# Substitutions at the interface of a nanobody and an acylphosphatase

The target was an acylphosphatase from Campylobacterota: MEWYRFIIHGRVQGVFYRKFVSQALMRKQIKGYIQNLPDDTVEVVVEIFDDDFDSVMKILKEGSPLSSIDEITYEIIDDAQFNTDGFEIRY

The starting binder was a nanobody (VHH) of 126 residues: QVQLVESGGGLVQAGGSLRLSCAASGRGFRNYDMGWFRQAPGKEREIVGAISYNGDSTYYADSVRGRVTISRDYAQNTVYLQMNSLKPEDTAVYYCAAFQALLLDFKGALSGGDYWGQGTQVTVSS

Backbone model:
Amino acid sequence: MEWYRFIIHGRVQGVFYRKFVSQALMRKQIKGYIQNLPDDTVEVVVEIFDDDFDSVMKILKEGSPLSSIDEITYEIIDDAQFNTDGFEIRY
Amino acid sequence: QVQLVESGGGLVQAGGSLRLSCAASGRGFRNYDMGWFRQAPGKEREIVGAISYNGDSTYYADSVRGRVTISRDYAQNTVYLQMNSLKPEDTAVYYCAAFQALLLDFKGALSGGDYWGQGTQVTVSS
């Protein structure tokens, strides 16, 4: 199991992106958080098995009805804050 | 960290074929987009092609389209570049590269990758 940090570029703020993505990830019982960043991107951090990556990526690409995705990047991180038993939206 | 090691380069006659291999190790390798690049003497490094982390999408540069195929083997953690109908202008050092997932259309891959191998020499004689 690894912590993956995704950065989503595109029309992803002000379009309910966090709401739709968080609901989909919660349905899969994935731990982590989603947050708007000051540079108009969205950060999604999740703890998943490597085999779950494709499922998460499909959720991130689908987004919300009004969103459009230009690019998704990721990294595996070692120092993610483990402080919840679920998925949360950070404002 | 991801480590990448290319192999399979060598001397080949024009019109011949060669298969390059890129063995990868490290955390999360199966989820990286992968690419092949080449650099001829005195030229800038250029993309040859790329393959998505799940294998669903491929990209090939116009200079090699129709002559190369990229594939990957998840059990062996290896990416292949099959090159056919080789030409003297294909002579270069070939590099394997890994990208943090650039999944939509490989636009970011054209400028380079996050992890690189040391390269393998391909020489095509006339």

The site combined a helical surface of the target, including D50, D51, F53, D54 and K61, with neighboring strand residues such as E2, Y4, Y74 and I76. All three of the nanobody's complementarity-determining regions (CDRs) met it. CDR1 spanned helix and strands, CDR2 lay against target F53 and D54, and CDR3 reached target K61 and Y74.

All structures and binding outcomes here were computed, not measured in an experiment. Numbering runs sequentially along each chain and follows no antibody scheme.

## CDR1 and CDR3 around target Y74

In trial 1, predicted binding after R27L/N31L/Q100N was far worse than that of the starting design. Binder R27 had formed salt bridges with target E2 and D78. Binder N31 had hydrogen-bonded to target Y4 and the backbone of D50 while resting against F53, and binder Q100 had hydrogen-bonded to the backbone of target Y74.

A leucine side chain offers neither charge nor hydrogen bonds, and asparagine has a shorter reach than glutamine. Lost polar contacts were therefore a plausible cause, although the variant could not be placed reliably and no single substitution could be blamed.

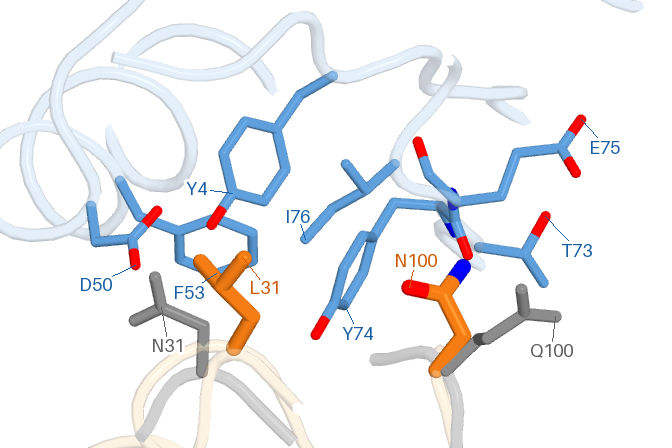
N31L and Q100N laid onto the earlier pose near target Y4, D50, F53 and Y74, with old side chains gray, new ones orange and target residues blue. Each close-up shows one of several predicted models, with close polar atoms joined by dashes; the text follows the consensus of the predictions, so the two can differ.

In trial 2, N31W/Y53S/Q100R was predicted to be highly detrimental to binding. Binder Y53, in CDR2, had lain against target F53 and D54 and hydrogen-bonded to the latter. Serine keeps a hydroxyl but lacks the ring that carries it outward, while tryptophan and arginine put larger groups where the binder's amides had met the target backbone. No dependable complex emerged, so lost packing and new crowding both remained possible explanations.

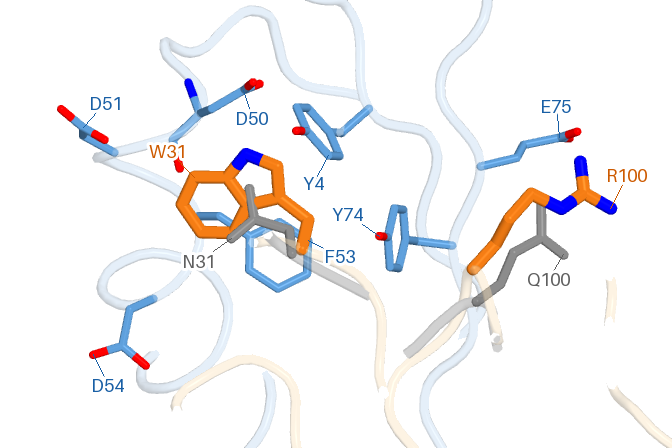
N31W and Q100R laid onto the earlier pose near target Y4, D50, F53 and Y74.

In trial 3, G28A/L104F seemed, in the prediction, to strongly disfavor complex formation. Binder G28 had only grazed target Y4, D50, Y74 and I76, and binder L104 had rested on target K61. Glycine permits backbone shapes that even alanine resists, and a phenyl ring needs different space from leucine. Either change may have disturbed its loop, but the variant's position was too uncertain to tell.

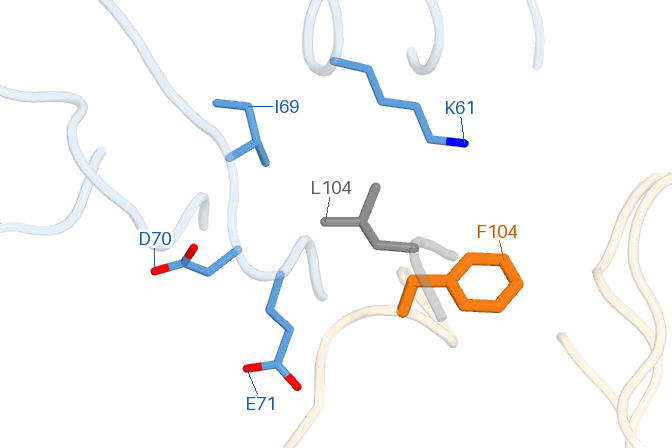
L104F laid onto the earlier pose near target K61, I69, D70 and E71.

In trial 4, introducing G28S/Y32F decreased the predicted affinity. Binder Y32 had leaned on target Y74, and phenylalanine preserved the ring while removing only the hydroxyl. Suspicion thus fell again on the loss of binder G28, though this was an inference without a trustworthy pose. The starting sequence remained the best design so far.

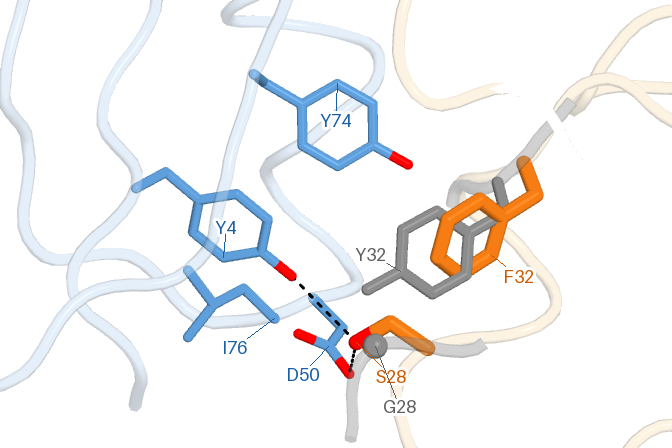
G28S and Y32F beside target Y4, D50, Y74 and I76.

In trial 5, computed binding after D33S/Q100G was far better than that of the best design so far. Binder Q100 had pressed against target Y74 and hydrogen-bonded to its backbone, whereas G100 bonded to that backbone through its own main chain. Binder S33 brushed target Y74, where D33 had made no lasting contact, and binder Y32 lost its packing against the same tyrosine.

Removing the glutamine side chain may have let CDR3 pair more closely with the target strand. Removing a negative charge may also have suited this acidic site. Their contributions could not be separated, and both substitutions were carried forward.

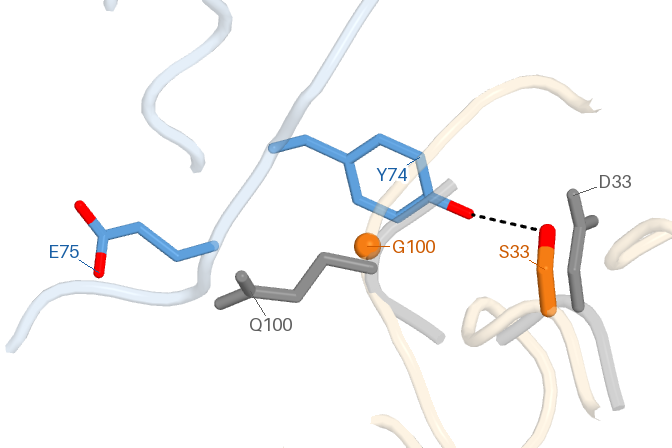
Q100G and D33S beside target Y74 and E75.

## CDR3 between strand and helix

In trial 6, Y32F/A101R was predicted to be roughly neutral for binding. Binder F32 settled against target Y74 and I76, which Y32 had only skimmed, and R101 lay on target T73, firming up the light touch of A101. Meanwhile, binder R27 lost its salt bridge to target D78. The gains and the loss may have cancelled, and neither substitution was kept.

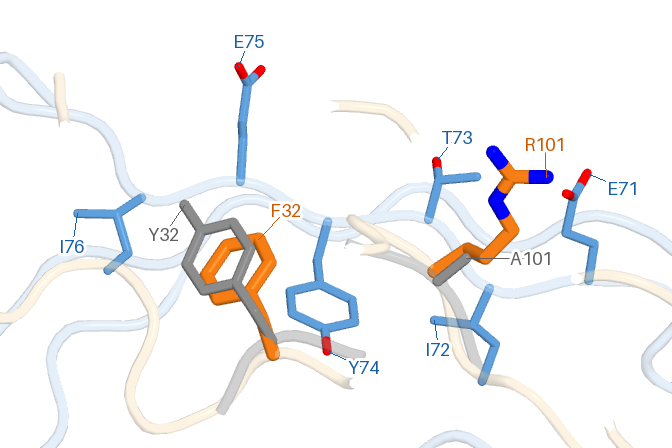
A101R and Y32F along the target strand from E71 to I76.

In trial 7, L102D/L104M appeared to strongly disfavor formation of the modelled complex. In the best design so far, binder L102 nestled among target M57, K61 and I72 and shared a main-chain hydrogen bond with I72, while binder L104 now lay against target I69. Aspartate at 102 would bring a charge into largely nonpolar surroundings, at the cost of shedding water. That was a likely penalty, but no reliable pose was found, and methionine may have contributed.

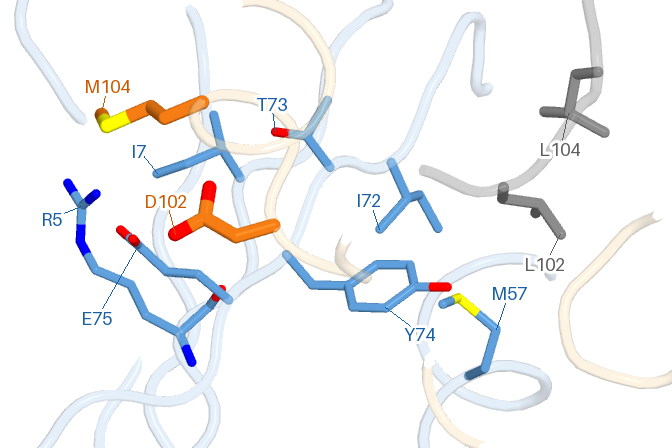
L102D and L104M laid onto the earlier pose near target M57, I72, T73 and Y74.

In trial 8, introducing L102I/L110H lowered the expected affinity. Binder I102 retained the main-chain bond to target I72 and the contact with M57, but exchanged packing against K61 and I72 for Y74. Binder position 110 made no consistent contact before or after. Isoleucine branches nearer the backbone than leucine, so the result suggested that shape mattered at 102 as well as hydrophobicity, although an indirect effect of histidine could not be excluded.

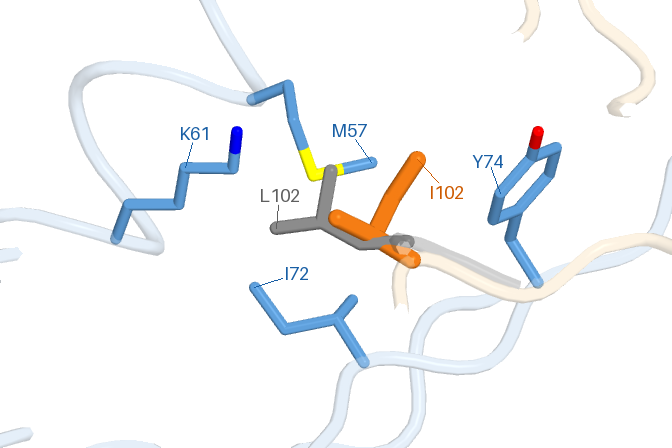
L102I among target M57, K61, I72 and Y74.

## The helical surface around target F53 and D54

In trial 9, predicted binding after Y53Q/G100L was far worse than that of the best design so far, still the D33S/Q100G variant. Binder Y53 had covered target F53, D54 and M57 and hydrogen-bonded to D54. Glutamine can form hydrogen bonds but has no comparable ring surface. Leucine at binder position 100 also restored bulk where glycine had paired with the backbone of target Y74. Either could explain why no well-defined complex was obtained.

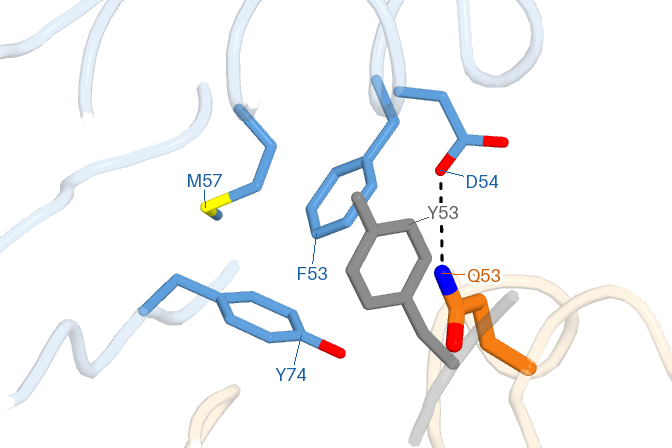
Y53Q beside target F53, D54, M57 and Y74.

In trial 10, Y53I/N54R/L110Y was expected to be very harmful to binding. Binder Y53 and N54 had both hydrogen-bonded to target D54, while binder L110 had no stable contact. Arginine might seem a natural partner for aspartate, but it is much longer than asparagine, and isoleucine lacks tyrosine's ring and hydroxyl. The variant had no convincing placement, and any added charge attraction apparently failed to offset the other changes.

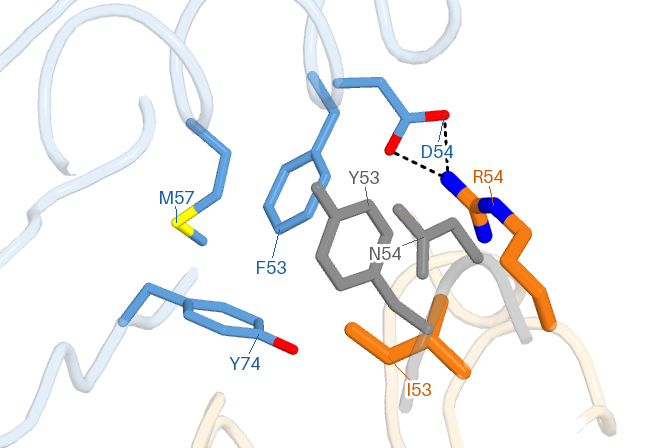
Y53I and N54R beside target F53, D54, M57 and Y74.

In trial 11, N31F/A109S was computed to strongly disfavor complex formation. Binder F31 lay against target Y4, D50 and F53 and kept its backbone hydrogen bond to Y74, but the asparagine's bonds to target Y4 and D50 were gone. The disturbance spread: binder R30 lost its salt bridge with target D51, and binder Y53 lost packing against target D54 and M57.

Since binder position 109 made no steady contact in either form, phenylalanine was the likelier cause. The small amide of N31 probably helped seat the neighboring binder residues in a way that a bulky ring could not.

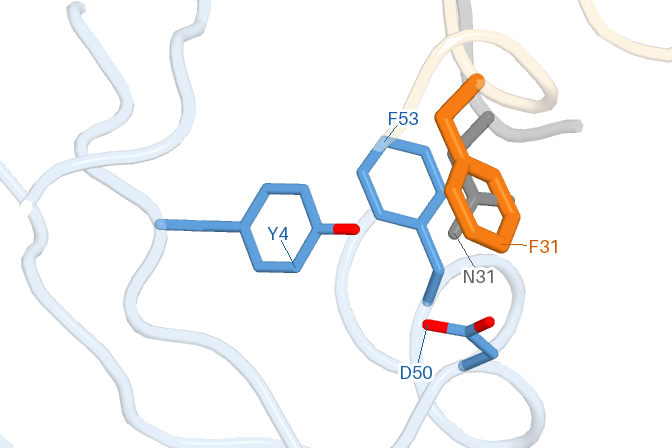
N31F against target Y4, D50 and F53.

In trial 12, introducing N31F/N54M/L102F sharply decreased the predicted affinity. Besides replacing binder N31 again, the variant removed the N54 amide that had bonded to target D54 and enlarged the leucine held among target M57, K61 and I72. Each CDR thus had a contact altered, and without a credible pose their effects could not be ranked.

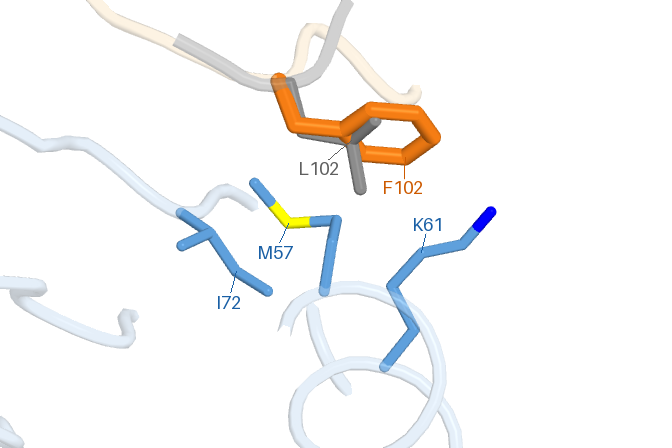
L102F among target M57, K61 and I72.

In trial 13, modelled binding after G28Y/Y32F/Y53V was far worse than that of the best design so far. Valine was probably too short to replace binder Y53 across target F53, D54 and M57, and tyrosine at binder position 28 may have crowded target Y4, D50 and I76. Y32F, tolerated alongside A101R earlier, was the weakest suspect. The variant's own contacts could not be established.

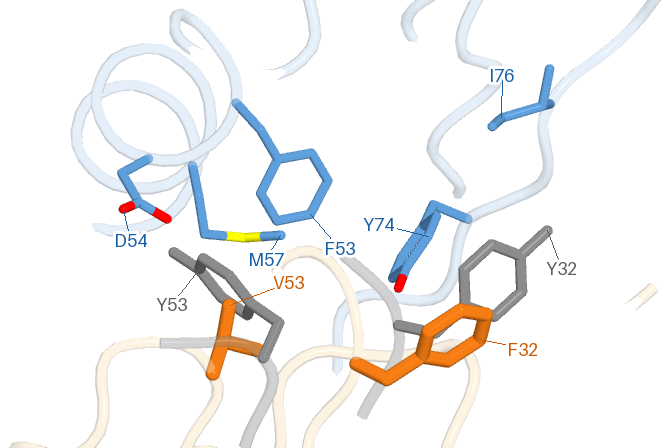
Y53V and Y32F near target F53, D54, M57, Y74 and I76.

In trial 14, Y32V/Y53W/L104W was predicted to be severely detrimental to binding. Tryptophan kept binder position 53 aromatic but changed its size and hydrogen-bonding geometry opposite target D54. Valine removed the binder ring near target Y74, and W104 added bulk where leucine had met target I69. Poor fit was a reasonable inference, though the complex was too uncertain to show it. The best design so far still carried only D33S/Q100G.

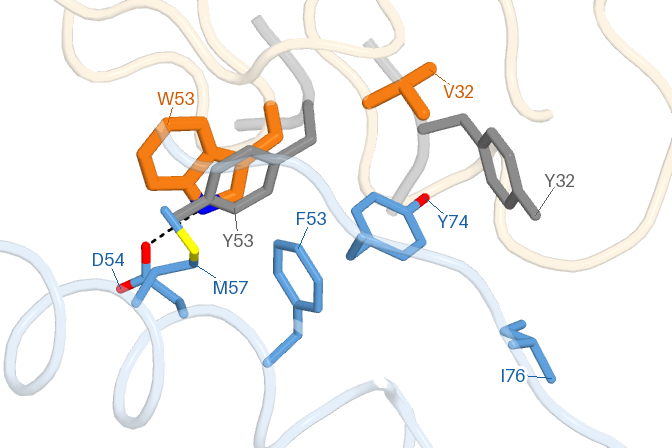
Y53W and Y32V near target F53, D54, M57, Y74 and I76.

## CDR3 at target E71 and T73

In trial 15, L103S/G108I/G112I seemed, by prediction, to favor complex formation. None of these binder positions had previously held a steady contact. Now S103 hydrogen-bonded to target E71 through both backbone and side chain, I108 rested against target E71, and I112 against target T73. Binder Y32 also regained its packing with target Y74.

Serine's hydroxyl suits a carboxylate, while isoleucine can cover the carbon portions of glutamate and threonine. The gain plausibly came from this wider footprint along the strand. No substitution was tested alone, and all three were carried forward.

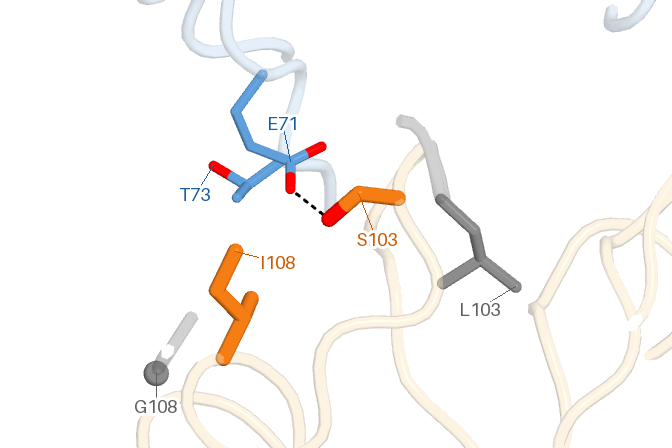
L103S and G108I beside target E71 and T73.

In trial 16, introducing A101Y/L102V reduced the computed affinity. Binder Y101 lay against target E71 and hydrogen-bonded to it, where alanine had made only glancing contact, and binder L104 gained a main-chain bond with target D70. However, binder S103 lost its bonds to target E71, and binder Y32 its packing with target Y74.

Binder V102 kept the contact with target K61 and the main-chain bond to I72, but lost leucine's packing against M57 and I72 and its backbone bond to E71. The new contacts apparently did not repay these losses, and the pair was not kept.

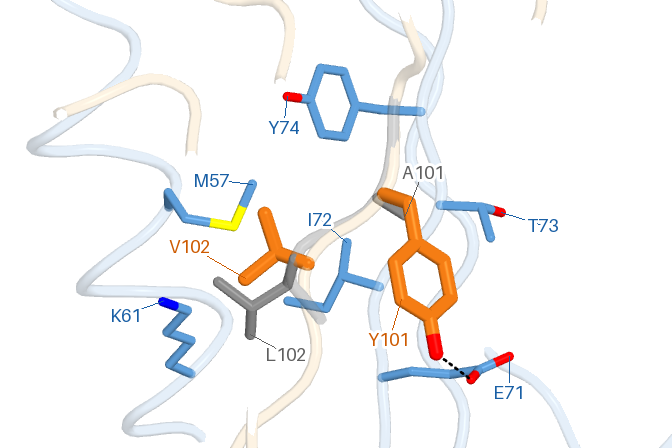
L102V and A101Y near target M57, K61, E71 and I72.

## The whole interface

The best design overall came from trial 15 and carried D33S/Q100G/L103S/G108I/G112I: QVQLVESGGGLVQAGGSLRLSCAASGRGFRNYSMGWFRQAPGKEREIVGAISYNGDSTYYADSVRGRVTISRDYAQNTVYLQMNSLKPEDTAVYYCAAFGALSLDFKIALSIGDYWGQGTQVTVSS

Its predicted binding was far better than that of the starting design, and its interface was modelled with moderate confidence.

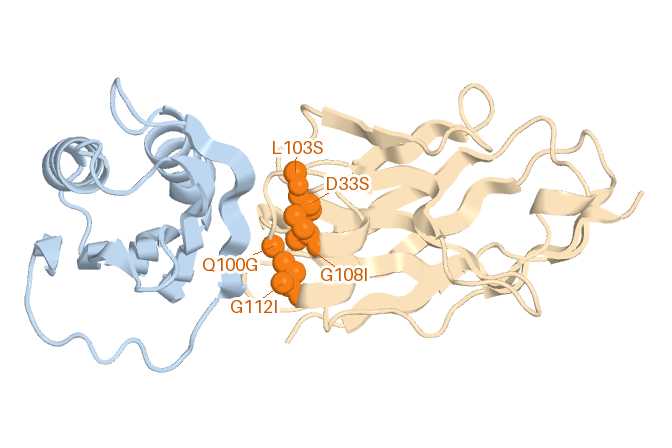
The whole final complex, with the target pale blue, the binder pale orange and side chains that differ from the start as orange spheres.

Against this target, the predictions favored polar partners in CDR1 and CDR2. Binder R27 faced target E2 and D78, binder R30 faced target D51, and the small amide of binder N31 joined target Y4 to the D50 backbone. Binder Y53 and N54 both engaged target D54, with the tyrosine ring also covering target F53 and M57.

In CDR3, they favored glycine at 100, accompanied by serine at CDR1 position 33, for main-chain pairing with target Y74, and leucine at 102 among target M57, K61 and I72. Serine at 103 with isoleucines at 108 and 112 extended the binder over target E71 and T73.

They disfavored variants that replaced binder G28, Y53 or L102, even with similar residues, or put a hydrophobic side chain in place of N31. Because the substitutions came in groups, these cautions rested on recurring patterns rather than isolated effects.